# Refining a nanobody against a Lacticaseibacillus DUF4176 protein

The starting design was a 118-residue nanobody (VHH) set against strands and acidic loops of a DUF4176 domain-containing protein from Lacticaseibacillus.

Target sequence: MLTKEQYFMSNIYPLGSVVTLKDGTQKVMIIGRGVVTNGDEGKEFFDYVACLYPAGIFNEQMIYFNQENIDHCFFKGFSDEEEAAFDEVYPSLVAKLPEDVKRGEV

Starting design: EVQLVESGGGLVQPGGSLRLSCAASGFTISDFFMSWVRQAPGKGLEWIGRINRGGDTRYNPSLKSLVTISRDNSKNTLYLQMNSLRAEDTATYYCARRGRGRPQLDYWGQGTTVTVSS

A model of the two together, with the target as the first chain:
Amino acid sequence: MLTKEQYFMSNIYPLGSVVTLKDGTQKVMIIGRGVVTNGDEGKEFFDYVACLYPAGIFNEQMIYFNQENIDHCFFKGFSDEEEAAFDEVYPSLVAKLPEDVKRGEV
Amino acid sequence: EVQLVESGGGLVQPGGSLRLSCAASGFTISDFFMSWVRQAPGKGLEWIGRINRGGDTRYNPSLKSLVTISRDNSKNTLYLQMNSLRAEDTATYYCARRGRGRPQLDYWGQGTTVTVSS
Repeated sequence: MLTKEQYFMSNIYPLGSVVTLKDGTQKVMIIGRGVVTNGDEGKEFFDYVACLYPAGIFNEQMIYFNQENIDHCFFKGFSDEEEAAFDEVYPSLVAKLPEDVKRGEV
Repeated sequence: EVQLVESGGGLVQPGGSLRLSCAASGFTISDFFMSWVRQAPGKGLEWIGRINRGGDTRYNPSLKSLVTISRDNSKNTLYLQMNSLRAEDTATYYCARRGRGRPQLDYWGQGTTVTVSS
């Protein structure tokens, strides 16, 4: 494993975690991690995709963001040995992204 | 209600310059990424660029030397400066808002038409 700061963030939040973002008060629940979008600016990578808390997925209302955008964590989702394994390999998955995939901005 | 209204289109000669405006209402433009998109007759949509919440711009690489996006937060207005216009820049120009934390544009103006012709 290379240094965490060079390639990776430590302690990515598990699925089901409920957080707020630095410039909002809306709670969101993390439902995906390590996602690539193909939007108007091209391919972008985000650490997280979340739905609105508590309603969940309504009419494709999903929010994409990164670790640095999180303000507060109200609930850390379920974590077992499978989650620990995913957390360990996540930085390697990010490092393998193609050059045309840029880190998304929020 | 969210509204975006473009203006400033018209007929311009090749080599000319034009500044388009987009007046926003129902939201504060500095709270969102704001984009310009164009559609030439018979063609698909072509993304021009955007300004993020902090005022930083990003452009379609093929258009970067020809366009400048800016905004005036006190007027809640987005601008597109276009220089050295060519016939191929003839299009309907739209401003659009990017939803917070979303890759897609969620609200669009009705567009303003620019014709570059001798």

Every structure and every effect on binding described here was computed, and none was measured. Residues are numbered sequentially along each chain, without an antibody numbering scheme, and belong to the binder unless marked as the target's.

Arginines dominated the starting interface. In CDR2, Arg50 and Arg58 formed salt bridges with target Glu41 and Glu105, Arg53 paired with target Asp23, and Asn52 hydrogen-bonded to target Glu105. In CDR3, Arg98 paired with target Glu41 and Glu44, and Arg100 with target Asp23.

Further along CDR3, Gly101 made a backbone hydrogen bond with target Tyr64, Pro103 rested against target Thr37 and Tyr64, and Leu105 met target Asp40. Phe33 in CDR1 lay against target Glu105 and Val106, and framework Trp47 against target Asp40 and Glu41.

Each variant was built on the best design so far, called the template, and compared with it.

## 1. Arg53Ile/Gly101Val

Against the template, Arg53Ile/Gly101Val was predicted to lose heavily on binding. The variant could not be placed reliably on the target, so its contacts were unknown. Isoleucine could not reproduce the salt bridge from Arg53 to target Asp23, a plausible cost, although the valine may also have contributed.

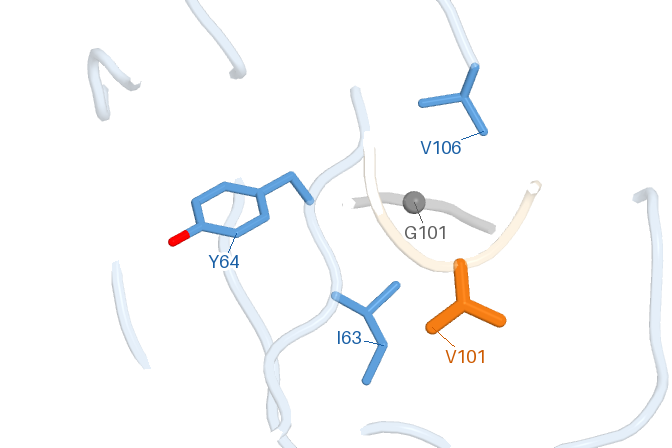
Gly101Val near target Ile63, Tyr64 and Val106, with the old side chain gray, the new one orange and target residues blue. In every panel, a dashed line is a polar contact in that particular model; the text counts only contacts that most of the models share.

## 2. Phe33Leu

With Phe33Leu, the binder was predicted to grip the target better. Phenylalanine had pressed against target Glu105 and Val106, whereas leucine only grazed these and target Glu41. A smaller, nonaromatic side chain may have fitted more comfortably beside the acidic groups, but the contacts alone did not explain the gain. This variant became the template.

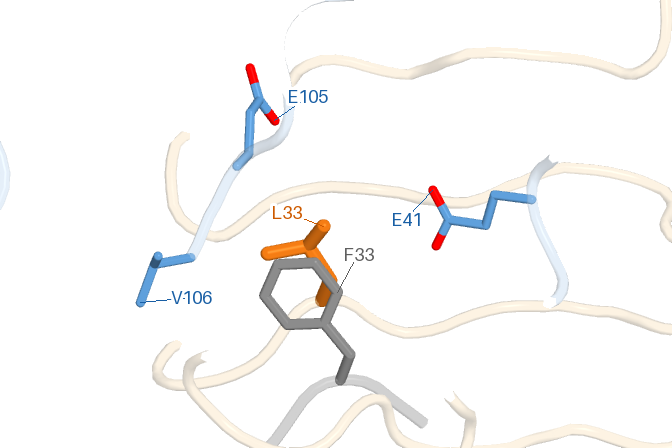
Phe33Leu beside target Glu41, Glu105 and Val106.

## 3. Ser35Thr/Arg53Gln

Ser35Thr/Arg53Gln was expected to make a far looser binder than the template. No dependable bound arrangement emerged. Ser35 in CDR1 had made no consistent target contact, while Arg53 had paired with target Asp23. Glutamine offered hydrogen bonding without charge, so the missing salt bridge was a reasonable suspect, though the two substitutions were not separated.

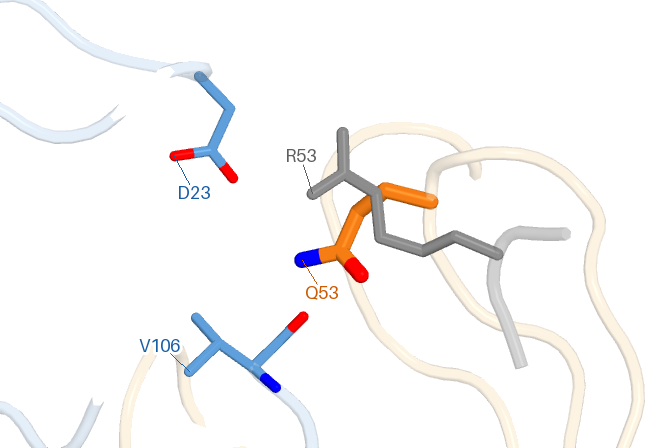
Arg53Gln beside target Asp23 and Val106.

## 4. Arg58Tyr/Arg102Ser

According to the prediction, Arg58Tyr/Arg102Ser enhanced binding. In the template, Arg58 had leaned against target Lys102; tyrosine instead lay against target Glu105 and hydrogen-bonded to it. Arg102 in CDR3 had only brushed target Gln61, Met62 and Ile63, and serine made no lasting contact.

Elsewhere, Trp47 gained a hydrogen bond to target Glu41, and Arg50 a salt bridge with target Glu44. Tyrosine's ring and hydroxyl may have suited the glutamate while letting neighboring side chains settle. Both substitutions were carried forward in the new template.

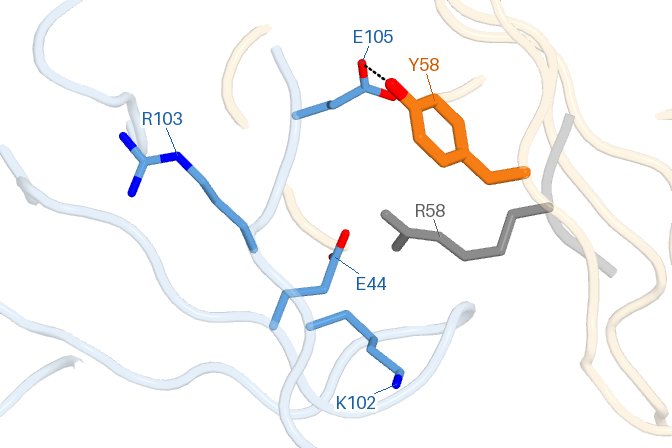
Arg58Tyr with target Glu44, Lys102, Arg103 and Glu105.

## 5. Pro103Tyr

Pro103Tyr lost to the template on predicted binding. Tyrosine kept proline's contacts with target Thr37 and Tyr64 and added target Asn38 and Gly39, but the backbone hydrogen bond with target Asp40 disappeared. Arg98 gained a bond to the backbone of target Glu105, while Arg50 and Asn52 lost their polar links to that residue and Trp47 lost its bond to target Glu41. Proline's compact, rigid ring probably held CDR3 in a shape that served the wider interface.

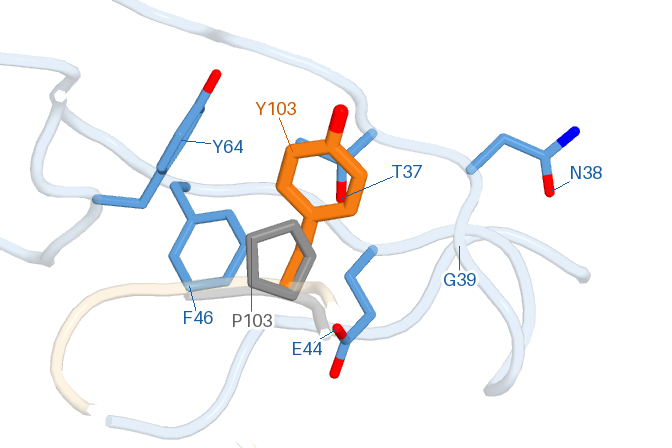
Pro103Tyr among target Thr37, Asn38, Gly39 and Tyr64.

## 6. Leu33Tyr/Arg53His

With Leu33Tyr/Arg53His, the modelled grip on the target was much worse. The complex was too uncertain for new contacts to be read. Tyrosine returned an aromatic ring to the spot where leucine had met target Glu105, and mostly neutral histidine replaced the charged partner of target Asp23. Either change could have hurt.

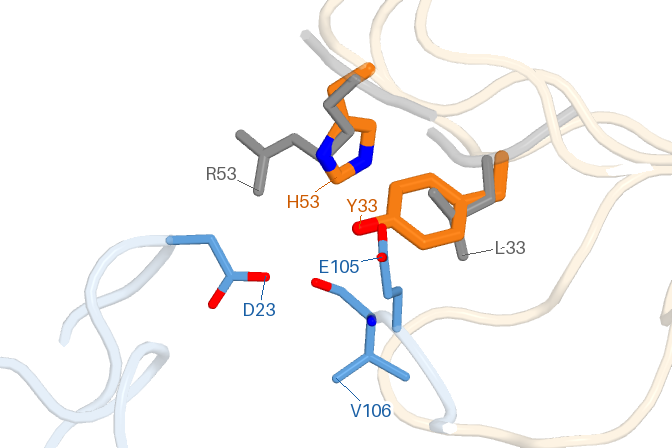
Leu33Tyr/Arg53His near target Asp23, Glu105 and Val106.

## 7. Tyr58His/Gly101Ser

Tyr58His/Gly101Ser was computed to give a looser binder than the template. Histidine made only glancing contact with target Glu105, giving up tyrosine's hydrogen bond and close fit. Ser101 kept the backbone bond with target Tyr64 and added contact with target Ile63. Other contacts appeared, including Trp108 against target Asp40, but Pro103 lost its backbone bond to that residue. The losses apparently outweighed the additions.

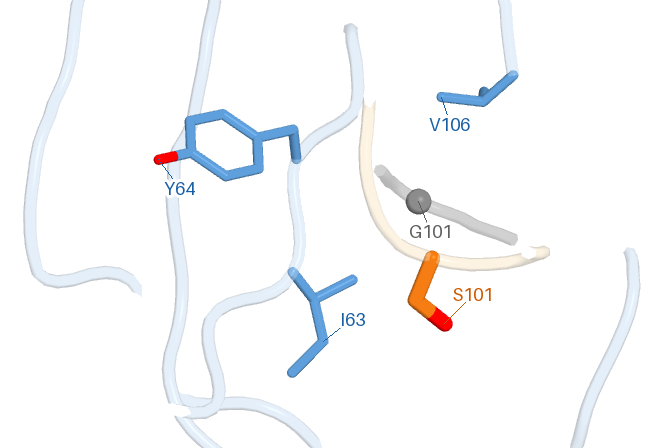
Gly101Ser beside target Ile63, Tyr64 and Val106.

## 8. Tyr58Arg

The prediction indicated that Tyr58Arg diminished binding. The restored arginine formed a salt bridge with target Glu41 in place of tyrosine's contacts with target Glu105. Ser35 and Trp47 lost their hydrogen bonds to target Glu41, and Leu33 lost contact with target Glu105.

Because Ser102 remained, this reversal isolated the benefit of Tyr58. Arginine may have competed for a glutamate that already had good partners, making its new salt bridge a poor trade.

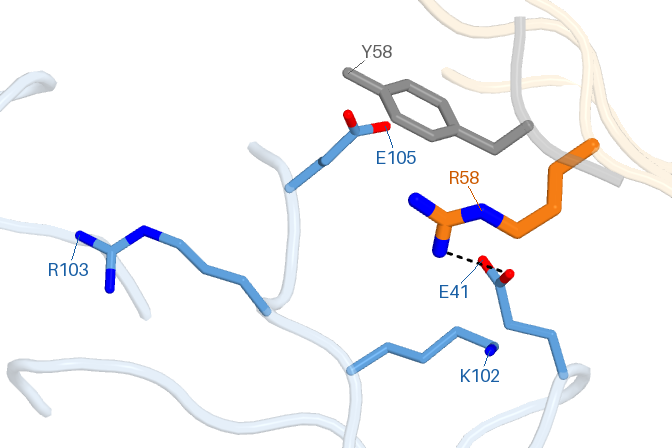
Tyr58Arg with target Glu41, Lys102, Arg103 and Glu105.

## 9. Arg53Lys/Pro103Arg

Against the template, Arg53Lys/Pro103Arg fell far behind on predicted binding. No trustworthy placement was found. Lysine kept the charge that had faced target Asp23, but lacked arginine's reach and forked hydrogen-bonding group. Meanwhile, a long, flexible side chain replaced the proline beside target Thr37 and Tyr64. Since replacing that proline had already proved costly, whether lysine alone would serve remained open.

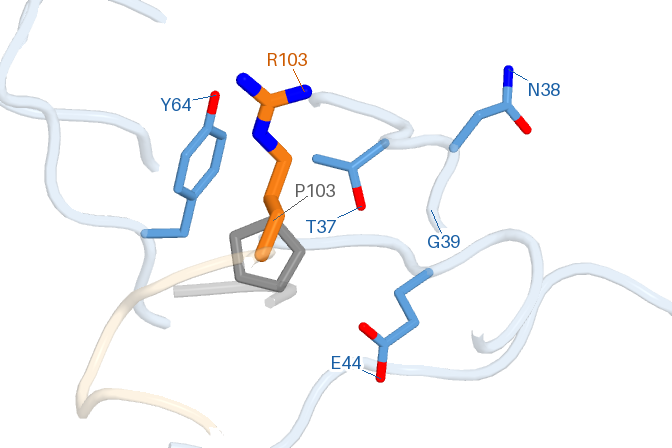
Pro103Arg near target Thr37, Asn38, Gly39, Glu44 and Tyr64.

## 10. Arg50His

With Arg50His, the binder was expected to hold the target far less well. Arginine had formed salt bridges with target Glu41, Glu44 and Glu105, whereas histidine touched and hydrogen-bonded to target Glu41 alone. This single substitution gave direct evidence that Arg50 mattered, probably because a long, positive side chain could span the acidic cluster and offset its charge.

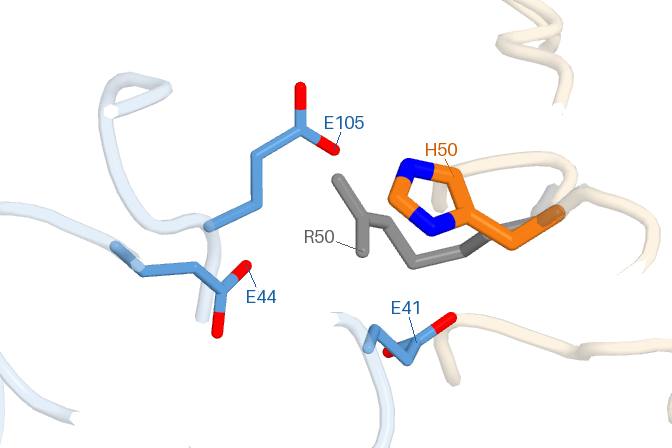
Arg50His facing target Glu41, Glu44 and Glu105.

## 11. Arg98Asn/Pro103Asn

Arg98Asn/Pro103Asn made the predicted binding far looser than the template's. The binder's position on the target was left unresolved. Short, neutral asparagine could not replace the salt bridges from Arg98 to target Glu41 and Glu44, and the loop also lost its proline beside target Thr37 and Tyr64. Both charge and shape may have suffered.

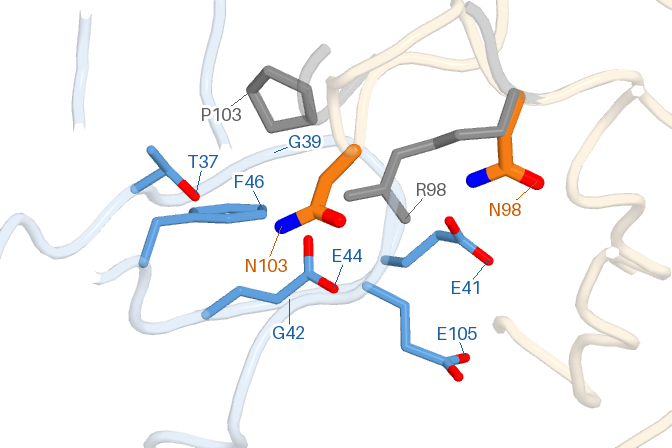
Arg98Asn/Pro103Asn laid onto the template's pose, near target Thr37, Gly39, Glu41 and Glu44.

## 12. Arg98Tyr/Leu105Met

By the calculation, Arg98Tyr/Leu105Met greatly diminished binding. No credible complex was obtained. Tyrosine removed the positive charge facing target Glu41 and Glu44, while methionine replaced a leucine that had nestled against target Asp40 and Glu41. Together with the previous variant, this suggested a need for Arg98, although neither tested it alone.

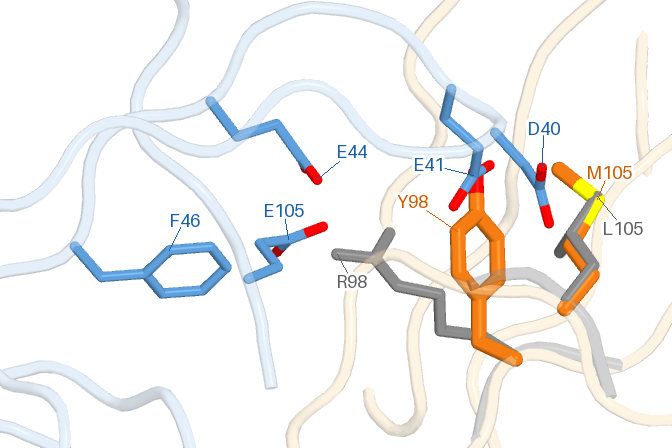
Arg98Tyr/Leu105Met laid onto the template's pose, near target Asp40, Glu41 and Glu44.

## 13. Leu33Val/Gly101Leu

Leu33Val/Gly101Leu lost to the template by a wide margin in computed binding. Locally, little looked amiss: Val33 still met target Glu105, and Leu101 kept the backbone bond with target Tyr64 while reaching target Leu21 and Ile63.

However, Arg50 lost its salt bridge with target Glu105, and Tyr58 left that residue for target Lys102. The added hydrophobic contact seemingly could not repay this disruption, which could have come from either substitution.

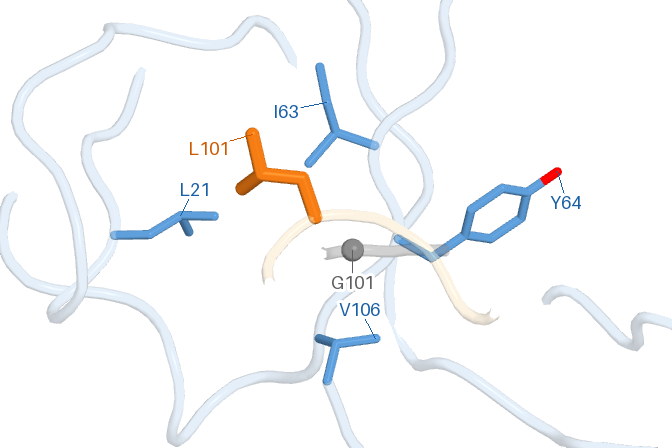
Gly101Leu among target Leu21, Ile63, Tyr64 and Val106.

## 14. Asn52Lys/Arg53His

With Asn52Lys/Arg53His, the predicted grip was much weaker. Lys52 turned asparagine's hydrogen bond with target Glu105 into a salt bridge, but Arg50 and Tyr58 both lost their hold on that glutamate. His53 gave up the pairing with target Asp23 and only skimmed target Val106. The lysine may have displaced established partners, compounding the loss of charge next door.

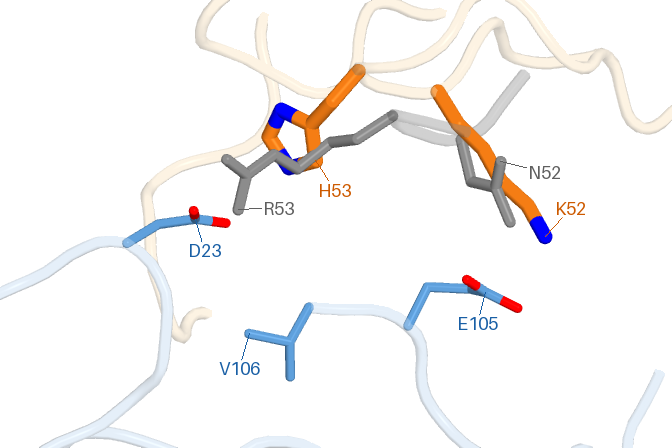
Asn52Lys/Arg53His beside target Asp23, Glu105 and Val106.

## 15. Arg100Asn/Pro103Tyr

Relative to the template, Arg100Asn/Pro103Tyr was expected to yield a much looser binder. Its bound geometry could not be established. Pro103Tyr alone had caused a more moderate loss on the same template, so the further decline pointed to Arg100Asn, presumably through removal of the salt bridge with target Asp23.

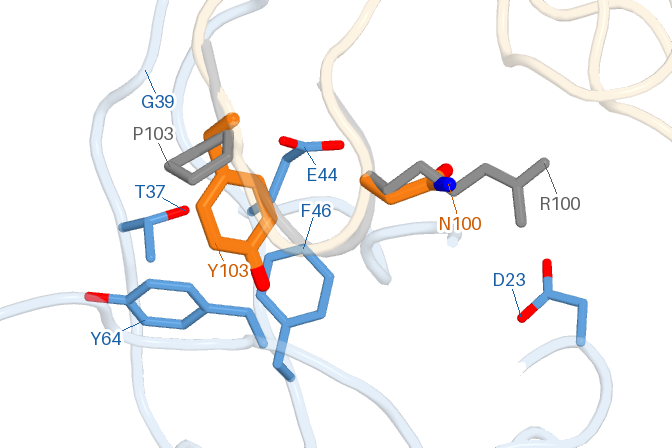
Arg100Asn/Pro103Tyr laid onto the template's pose, near target Asp23, Thr37, Gly39 and Tyr64.

## 16. Gly101Tyr/Gln104Asn

As modelled, Gly101Tyr/Gln104Asn enhanced binding. Glycine had offered only a backbone hydrogen bond with target Tyr64. Tyrosine kept it, settled against target Leu21, Asp23, Ile63, Phe65 and Val106, and hydrogen-bonded to target Asp23. Position 104 lightly brushed target Gly39 and Asp40 both before and after.

The contacts suggested that a ring with a polar tip suited this hydrophobic patch and its acidic edge, though a contribution from Asn104 could not be excluded. Both substitutions entered the template.

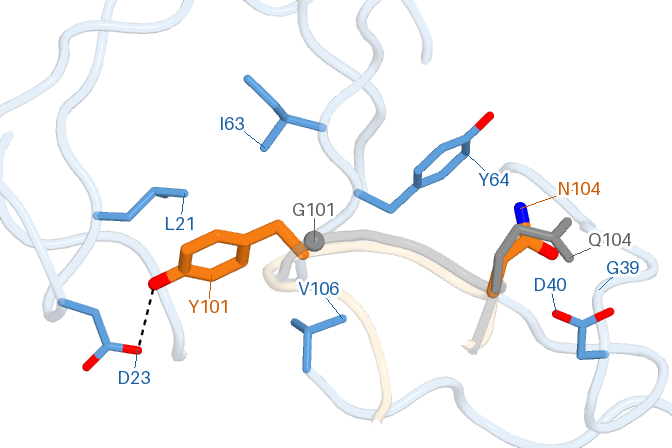
Gly101Tyr/Gln104Asn with target Leu21, Asp23, Gly39, Asp40, Ile63, Tyr64 and Val106.

## 17. Leu33Arg/Leu105Lys

Against the new template, Leu33Arg/Leu105Lys was predicted to lose badly on binding. It found no well-defined position on the target. Leu33 had lain against target Glu105 and Val106, and Leu105 against target Asp40 and Glu41. Despite those acidic neighbors, the added charges may have crowded the existing arginines or spoiled a close nonpolar fit.

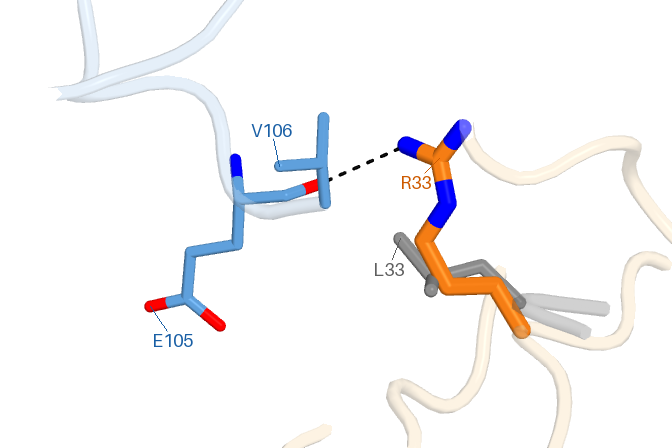
Leu33Arg beside target Glu105 and Val106.

## 18. Asn52Asp/Tyr101Gly

With Asn52Asp/Tyr101Gly, the binder was computed to grip the target worse. Asp52 put a negative charge close to target Glu105, where asparagine had made a hydrogen bond. Gly101 kept the backbone bond with target Tyr64 but surrendered all of tyrosine's side-chain contacts. Both changes plausibly hurt, and new contacts between Asn104 and target Asp40 did not compensate. The template was retained.

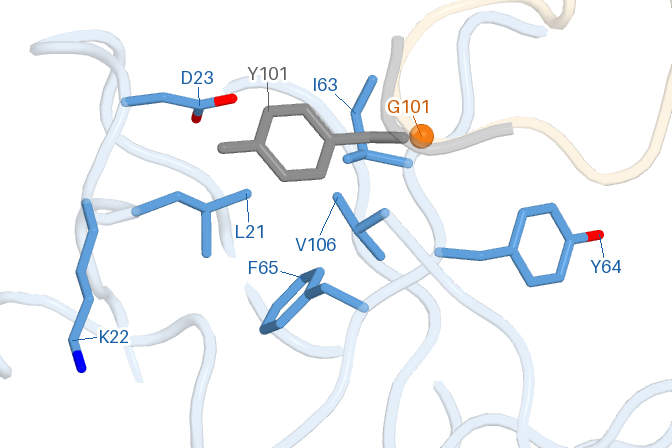
Tyr101Gly among target Leu21, Asp23, Ile63, Tyr64, Phe65 and Val106.

## What the predictions favored

The best design was variant 16, carrying Phe33Leu/Arg58Tyr/Gly101Tyr/Arg102Ser/Gln104Asn. Its predicted binding was far better than that of the starting design, and its interface was modelled with moderate confidence.

Final design: EVQLVESGGGLVQPGGSLRLSCAASGFTISDFLMSWVRQAPGKGLEWIGRINRGGDTYYNPSLKSLVTISRDNSKNTLYLQMNSLRAEDTATYYCARRGRYSPNLDYWGQGTTVTVSS

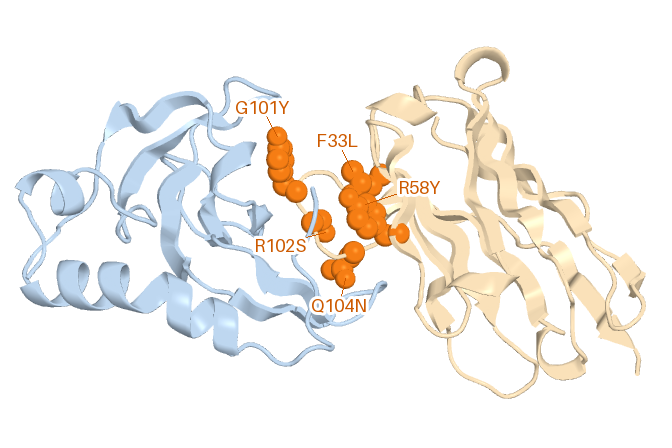
The final complex, with the target pale blue, the binder pale orange and side chains that differ from the start as orange spheres.

The predictions favored long, positive side chains at particular sites: Arg50 facing target Glu41, Glu44 and Glu105, Arg98 facing target Glu41 and Glu44, and Arg53 facing target Asp23. The evidence was firmest for Arg50, the only one of these replaced alone. Arg100 also seemed worth keeping, although its salt bridge was absent from the final interface.

Around those charges, they favored neutral partners: Ser35 and Trp47 hydrogen-bonding to target Glu41, Asn52 and Tyr58 against target Glu105, and leucines at 33 and 105. In CDR3, the preferred design combined a rigid Pro103 beside target Thr37 and Tyr64 with Tyr101, which covered the patch around target Leu21, Ile63 and Phe65 and reached target Asp23.

The predictions argued against removing the central arginines, replacing Pro103 or placing an acid beside target Glu105. Variants that added positive charge at 33, 52, 58 or 105 also fared worse, so even on this acidic surface, new contacts were favored when they left the existing network around target Glu41 and Glu105 largely intact.